Mutations in a helical minibinder against a mycobacterial epoxide hydrolase domain

The target is a limonene-1,2-epoxide hydrolase domain-containing protein from Mycobacteriales, and the sequence here may be just one domain of it. The site lies mostly on beta strands, whose exposed face mixes hydrophobic and charged side chains. A 70-residue minibinder meets it mainly through helices 2 and 3.

Target sequence: MRQFLERWSGSKATVLASFEEFFTPETVWENVGMVTTVGIDEARGLAESFPPGFETMTVDFKFIESRGRFVFTERVDDFYSATGELIVSTRVAGVAEVVDGRIVEMREYFILTEGPAAPSPAAT

Starting binder: MESVLEQFERFAEEEIEEARRAGLDLAVVREVLSDLRDFVREEAKSPDAEESLEVAKAFYGAFARMFRFR

Structure prediction before any mutation:
């Protein structure tokens, strides 16, 4: 789990590759109040499209603990545009289940803060 | 002797009341506590159940602190 999220500190390509390495075809990733994905392809689809314009991100761990197959995290995930401007910052409290080095379930409770590069929410 | 699940339920009742007083979103609070309840229930079968209870409480504390800054 820590290795998975450490891959997120980098390029979008590294983020997309992390799902193939750490997810399964059956992995449920629930972003509470937004979207739930099942499997690798849906997870990649979400990361490809959200937030719009994202090219790099960082992960700053505030808390991480493992007990049995469960991993608990608190972190700040900052998403940056191609010019290095902050698009959105998410503060996340997450619960994951890990079996045989693969994430089988990941549930994230989060708060979003729009940065200067955030797209207009009213745009259609 | 109170089981870890019974200890968690008492903790959860106290934390829901604290969350109400702090003006937190109770729907989200109950959802987080439901996740932690499932975790504690599973870990109650383990010899490490009391350590797992403490991890659940620590995670909730982190979550609650996070949401107070909304």
């Amino acid at each position: 789990m820590r290795q998975f999220l450490e891959r997120w500190s980098g390029s979008k390509a590294t983020v997309l590759a992390s799902f193939e390495e750490f997810f399964t075809p059956e992995t449920v990733w629930e972003n509470v109040g937004m979207v739930t994905t099942v499997g690798i392809d849906e997870a990649r689809g979400l990361a490809e499209s959200f937030p719009p314009g994202f090219e790099t991100m960082t992960v700053d761990f505030k808390f991480i603990e493992s007990r049995g197959r469960f991993v608990f995290t608190e972190r700040v995930d900052d998403f940056y545009s191609a010019t290095g401007e902050l698009i959105v910052s998410t503060r996340v409290a997450g619960v994951a289940e890990v079996v045989d080095g693969r994430i089988v379930e990941m549930r994230e409770y989060f708060i979003l803060t729009e940065g200067p590069a955030a797209p207009s929410p009213a745009a259609t | 002797m109170e089981s870890v699940l019974e200890q968690f339920e008492r903790f959860a009742e106290e934390e829901i009341e604290e969350a109400r007083r702090a003006g937190l979103d109770l729907a989200v609070v109950r959802e987080v506590l439901s996740d932690l309840r499932d975790f504690v229930r599973e870990e109650a079968k383990s010899p490490d159940a009391e350590e797992s209870l403490e991890v659940a409480k620590a995670f909730y504390g982190a979550f609650a602190r996070m949401f107070r800054f909304r």

All structures and binding outcomes here are computed predictions, with nothing measured. Each candidate is made from, and compared with, the best design so far, called the reference.

The first candidate carries P47E, S52E and F59Y. Binder Pro47 lies in a loop with no lasting target contact, and Ser52 on helix 3 grazes target Arg67. Further along that helix, Phe59 rests on target Phe63, Phe72, Ala93, Gly94 and Val95. Flagging this set as probably looser than the reference. No reliable pose emerges. A tyrosine hydroxyl may be costly to bury in that hydrophobic patch, though the other mutations could contribute.

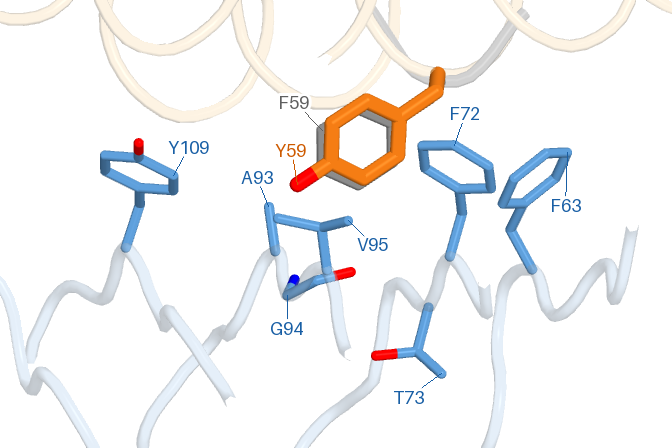
F59Y among target Phe63, Phe72, Ala93, Gly94 and Val95, with the old side chain gray, the new one orange and target residues blue. Dashes in these pictures mark polar contacts in a single prediction; the text goes by what most predictions agree on, which may be fewer bonds.

Looking at E43M and F63D today. Binder Glu43 on helix 2 has no consistent partner, while binder Phe63 on helix 3 just reaches target Ala93. Predicted call: the pair reduces binding. The binder's placement becomes uncertain. Aspartate may put a charge in nonpolar surroundings or unsettle the binder's own packing, but its effect cannot be separated from that of E43M.

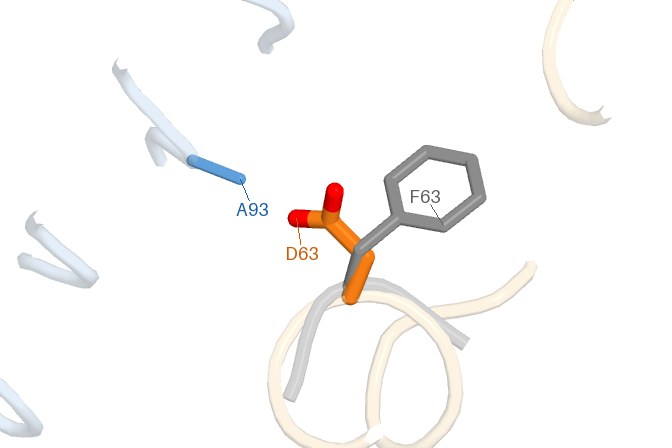
F63D beside target Ala93, with the variant overlaid on the reference pose.

E31N, F59H and F67S go onto the binder together. Glu31 on helix 2 sits near the like charge of target Glu30, Phe59 covers the hydrophobic patch, and Phe67 on helix 3 leans on target Ile111. Predicted binding is far down against the reference, and no dependable complex is modelled. Making both phenylalanines polar plausibly removes much of the hydrophobic contact, although no single mutation can be blamed.

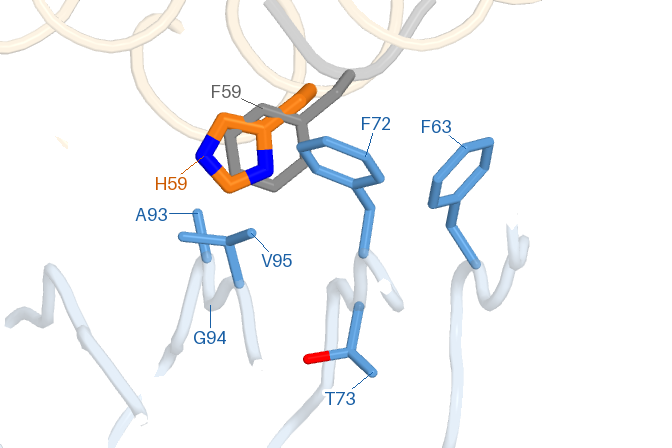
F59H among target Phe63, Phe72, Ala93, Gly94 and Val95.

S52D changes the binder serine that grazes target Arg67. Flagging it as probably indistinguishable from the reference. The aspartate forms a salt bridge with that arginine, but an exposed ion pair may gain little more than it costs to pull both charges from water. Ties are not carried forward, so the serine stays.

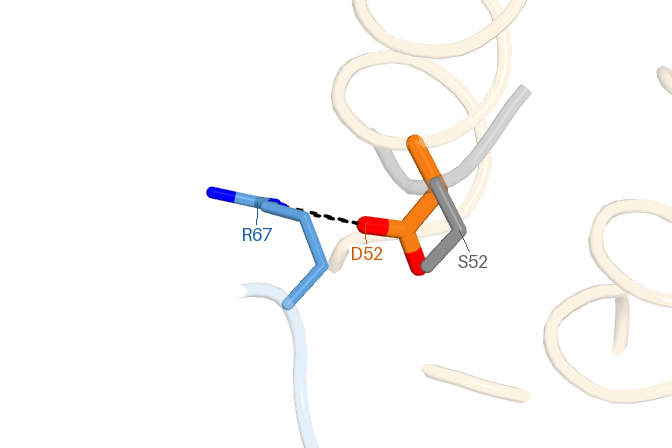
S52D beside target Arg67.

Next up are F59M and F67S. Binder Phe59 sits on the patch around target Phe72 and Ala93, and binder Phe67 meets target Ile111. Predicted call: reduces binding. There is no trustworthy pose to inspect. Methionine is hydrophobic but may cover this surface less well than a flat ring, and serine is a poor partner for isoleucine. Either could account for the loss.

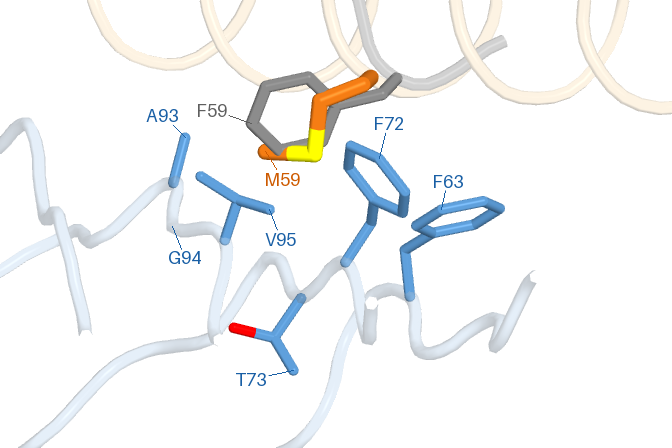
F59M among target Phe63, Phe72, Ala93, Gly94 and Val95.

R70Y on the binder replaces the terminal arginine, which lies against target Ile111. Predicted binding is flat against the reference. Tyrosine keeps the same contact, suggesting that a ring offers no more here than the nonpolar stem of arginine does.

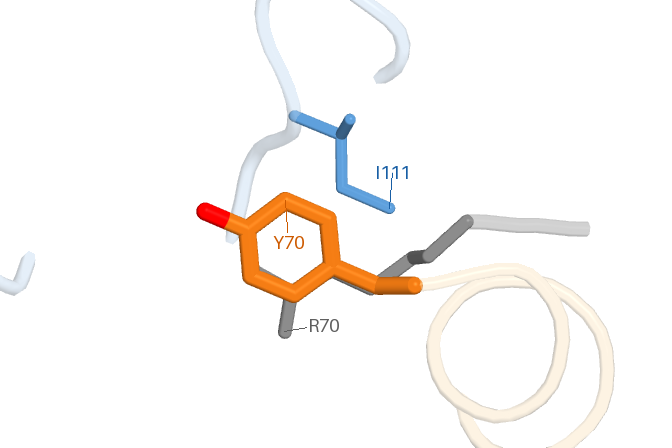
R70Y beside target Ile111.

D38R changes a binder aspartate on helix 2 that has no regular contact with the target. Flagging it as probably tighter than the reference. The arginine lies against target Phe70 and forms a salt bridge with target Glu97, though it also approaches the positive target Arg107. The gain may come from the added packing and from taking a negative charge away from an acidic neighbourhood, with the bridge's share unclear. D38R is carried forward.

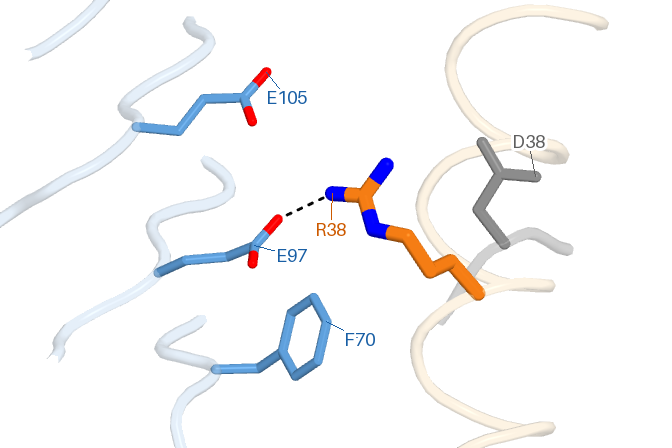
D38R with target Phe70, Glu97 and Glu105.

Today's candidate is V32M, F39I and M66N. On binder helix 2, Val32 touches target Tyr109, and Phe39 nestles against target Arg67, Phe70 and Phe72. On helix 3, Met66 lies along target Arg91, Val92 and Ala93. Predicted call: greatly reduces binding. The pose is unresolved. Added bulk at 32, a lost ring at 39 and a polar amide at 66 could each disturb hydrophobic packing.

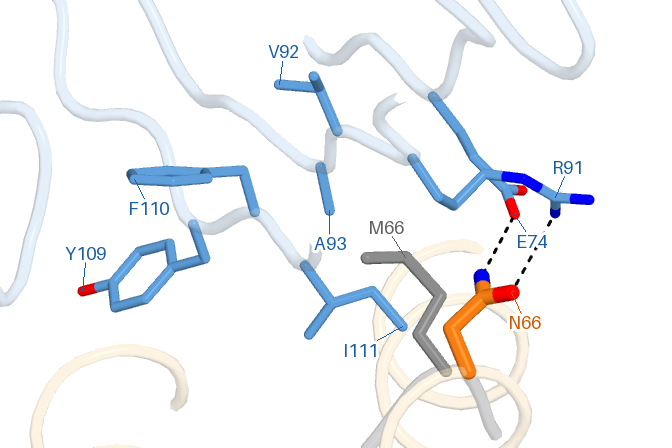
M66N with target Arg91, Val92, Ala93, Tyr109, Phe110 and Ile111.

E42A on binder helix 2 removes a glutamate that pairs with target Arg69. Computed binding is level with the reference. The alanine only brushes target Phe70, and the salt bridge is gone. That pairing, made to a target loop at the edge of the site, appears dispensable.

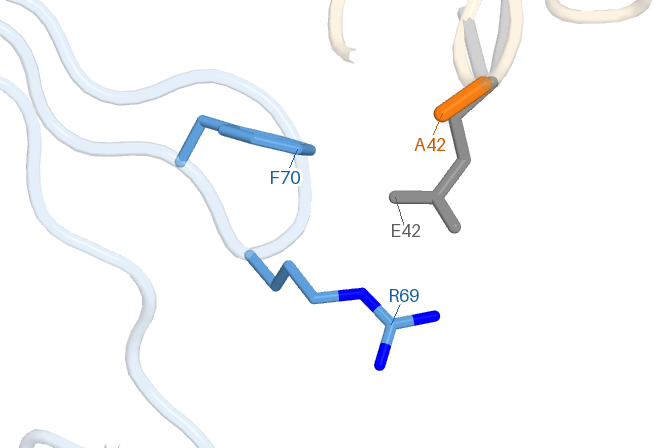
E42A near target Arg69 and Phe70.

E51Q neutralizes a glutamate on binder helix 3 that forms a salt bridge with target Arg67. Flagging it as probably no different from the reference. Glutamine makes only glancing contact with the arginine. Together with S52D, this suggests that adding or removing an acid beside target Arg67 matters little.

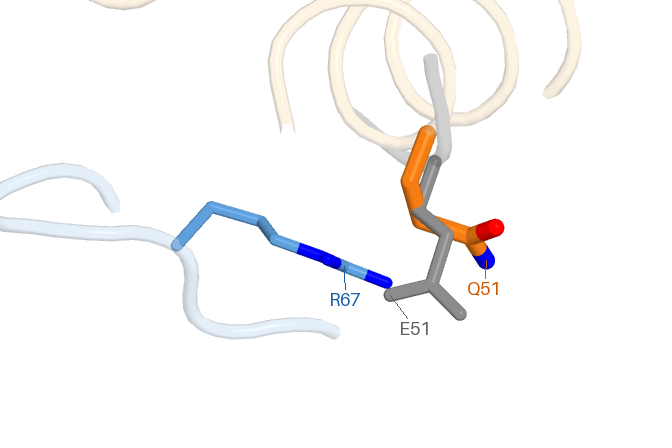
E51Q beside target Arg67.

Looking now at E43D and R65E. In the current reference, binder Glu43 skims target Arg67 and Gly68. Binder Arg65 on helix 3 pairs with target Glu74 while lying near target Arg91. Predicted call: reduces binding. Neither new residue holds a target contact, and binder Val55 loses its packing against target Arg67. Reversing the charge near target Glu74 is a plausible cause, although the shorter acid at 43 may share the blame.

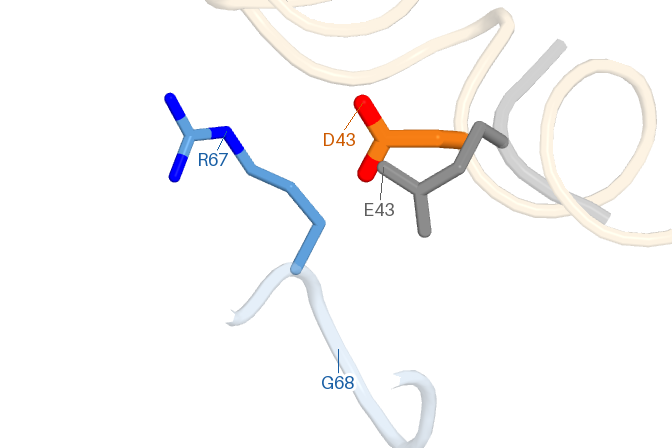
E43D near target Arg67 and Gly68.

E31V and F59M are paired on the binder. Glu31, still near target Glu30, now also rests against target Arg107 and Tyr109 and forms a salt bridge with that arginine. Binder Phe59 covers target Phe72, Ala93, Gly94 and Val95. Predicted binding is sharply down against the reference, with no credible pose. Every candidate replacing Phe59 has fared worse, which points to a need for its ring, but each also carries other mutations.

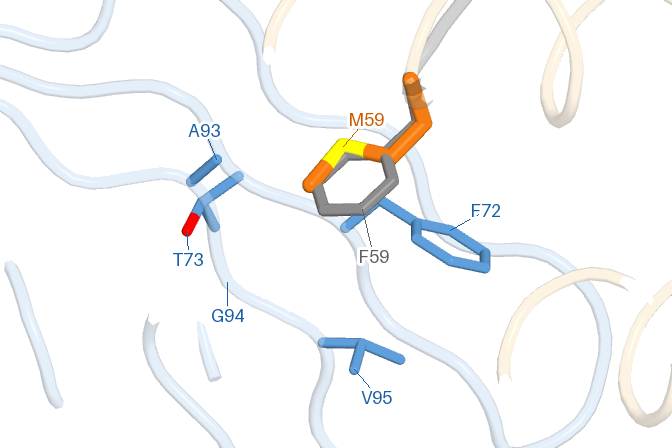
F59M among target Phe72, Ala93, Gly94 and Val95.

R70E reverses the charge of the binder's last residue, which touches target Ile111. Flagging it as probably on a par with the reference. The glutamate has no persistent target contact. Since arginine, tyrosine and glutamate fare alike, this chain end seems to contribute little.

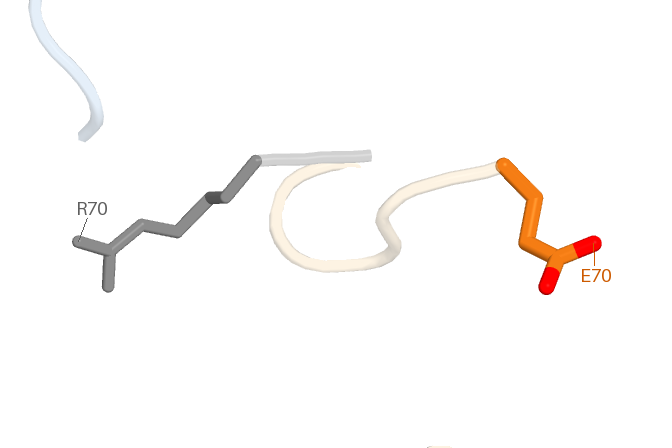
R70E, with the reference binder overlaid on the new pose and no target residue near enough to draw.

Turning to E42Q, which replaces the binder glutamate paired with target Arg69. Predicted call: essentially no change in binding. Glutamine gives up the salt bridge and settles against target Phe70. As with alanine, the position appears to need neither a charge nor a long side chain.

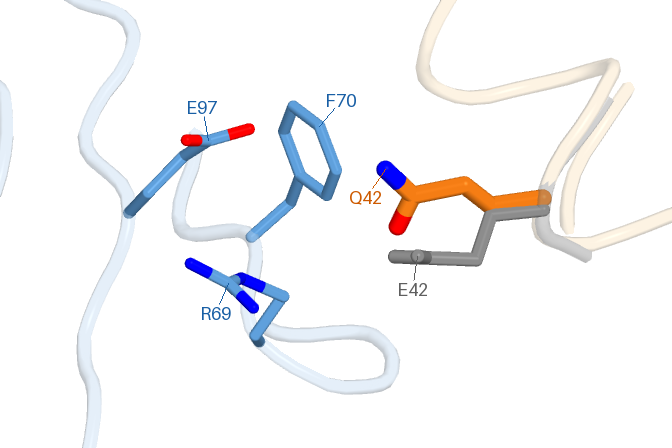
E42Q with target Arg69, Phe70 and Glu97.

R38V and A58I on the binder alter both contact helices. Arg38 touches target Phe70 and pairs with target Glu97, close to target Arg107, while Ala58 meets target Phe63. Modelled binding is flat against the reference. Valine keeps the Phe70 contact without the salt bridge, and isoleucine still meets Phe63. Packing and the removal of aspartate may therefore matter more at 38 than positive charge, unless A58I masks a loss. The reference keeps Arg38 and Ala58.

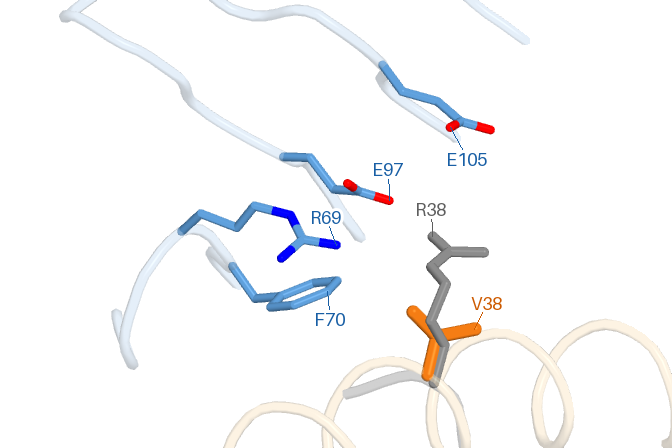
R38V with target Arg69, Phe70, Glu97 and Glu105.

E31K reverses the binder charge that sits near target Glu30, leans on target Tyr109 and pairs with target Arg107. Flagging it as probably tighter than the reference. Lysine forms a salt bridge with Glu30 and lies against target Val32, Arg107 and Tyr109. Elsewhere, binder Val32 gains a backbone hydrogen bond to target Tyr109, and binder Glu42 loses its bridge to target Arg69. Turning repulsion from Glu30 into attraction seems to outweigh the new like charge beside Arg107. E31K joins D38R in the reference.

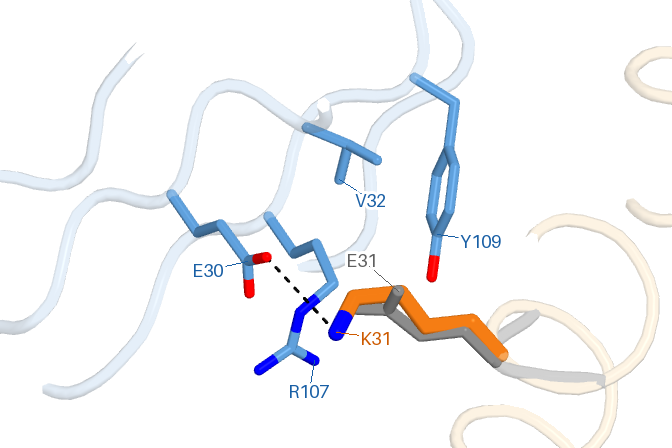
E31K with target Glu30, Val32, Arg107 and Tyr109.

Looking at A62I and F69S today, both on binder helix 3. Ala62 touches target Glu74, and Phe69 has no stable target contact. Predicted call: enhances binding. Isoleucine keeps the Glu74 contact and also reaches target Phe63, while the serine finds no partner in this pose. Binder Glu51 regains its salt bridge with target Arg67. The larger side chain at 62 plausibly fills spare room, though F69S is not tested separately. Both are carried forward.

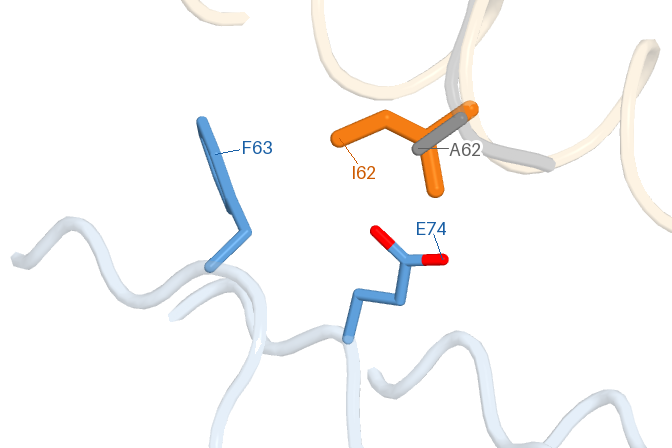
A62I with target Phe63 and Glu74.

D35L, F39S and E51F go onto the binder. Asp35 on helix 2 touches target Val95, forms a salt bridge with target Arg107 and hydrogen bonds to target Tyr109. Binder Phe39 rests on target Arg67, Phe70 and Phe72, and binder Glu51 pairs with that same Arg67. Predicted binding is far down against the reference, and the binder cannot be placed reliably. Since E51Q is tolerated, the lost polar contacts at 35 and ring at 39 are likelier causes, though added bulk at 51 could also hurt.

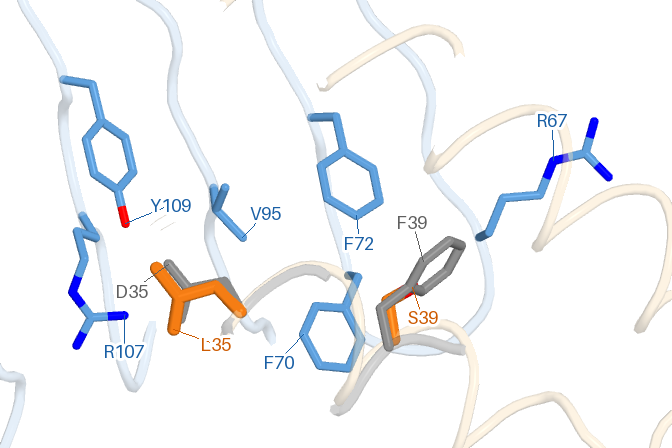
D35L and F39S overlaid on the reference pose, with target Arg67, Phe70, Phe72, Val95, Arg107 and Tyr109.

D35E, V40I and F67M come together. Binder Asp35 engages target Val95, Arg107 and Tyr109, while binder Val40 on helix 2 has no sustained target contact. Binder Phe67 now lies on target Tyr109, Phe110 and Ile111. Flagging the set as probably tighter than the reference, and all three are kept.

Binder Glu35 retains the Val95 contact and Arg107 bridge, but loses the hydrogen bond and approaches the acidic target Glu97 and Glu105. Binder Met67 only skims target Phe110 and Ile111, while its neighbour Met66 gains packing on target Tyr109 and Phe110, and binder Ala58 regains target Phe63. Binder Lys31 and Val32 lose their backbone hydrogen bonds to Tyr109, and Lys31 its packing there. Helix 3 may seat better, but these mixed changes do not clearly explain the result.

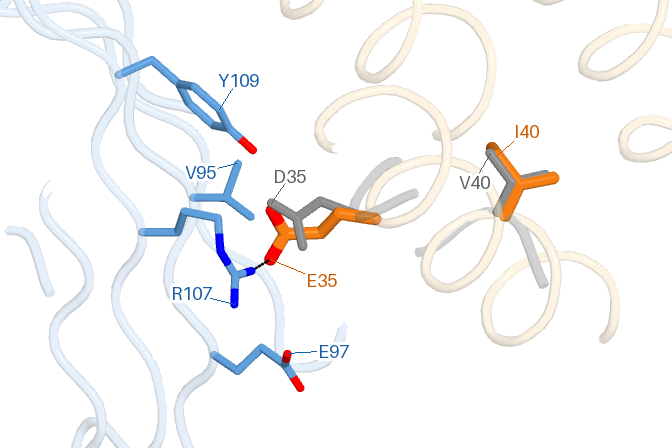
D35E and V40I with target Val95, Glu97, Arg107 and Tyr109.

This candidate is the best overall, carrying E31K, D35E, D38R, V40I, A62I, F67M and F69S. Its predicted binding is far better than that of the start, and its interface is modelled with confidence.

Final binder: MESVLEQFERFAEEEIEEARRAGLDLAVVRKVLSELRRFIREEAKSPDAEESLEVAKAFYGIFARMMRSR

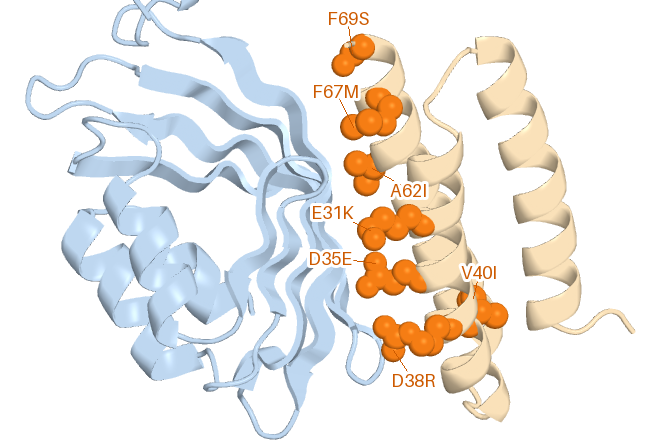
The final complex, with the target pale blue, the binder pale orange and side chains that differ from the start as orange spheres.

Against this target, the predictions favor a binder that covers the strands with hydrophobic side chains. Binder Phe59 sits over target Phe72, Ala93, Gly94 and Val95, and binder Phe39 meets target Arg67, Phe70 and Phe72. Binder Met66 spans target Arg91 to Ala93 and Tyr109 to Ile111, and binder Ile62 reaches target Phe63. The evidence for each comes from combined mutations. Around them, binder Val28, Val32 and Phe63 surround target Tyr109, while binder Leu36 and Val55 rest on target Phe72.

At the rim, the predictions favor lysine at binder position 31 facing target Glu30, and an acid at 35 facing target Arg107. Position 38 suits a non-acidic side chain that reaches target Phe70. Binder positions 42, 51, 52 and 70 tolerate the single mutations tried, so a salt bridge gained or lost is a poor guide by itself. The predictions argue against acids at binder 31 and 38 and, less certainly, at 63 and 65. They also argue against replacing the rings at 39 and 59 or putting small polar residues at 66 and 67.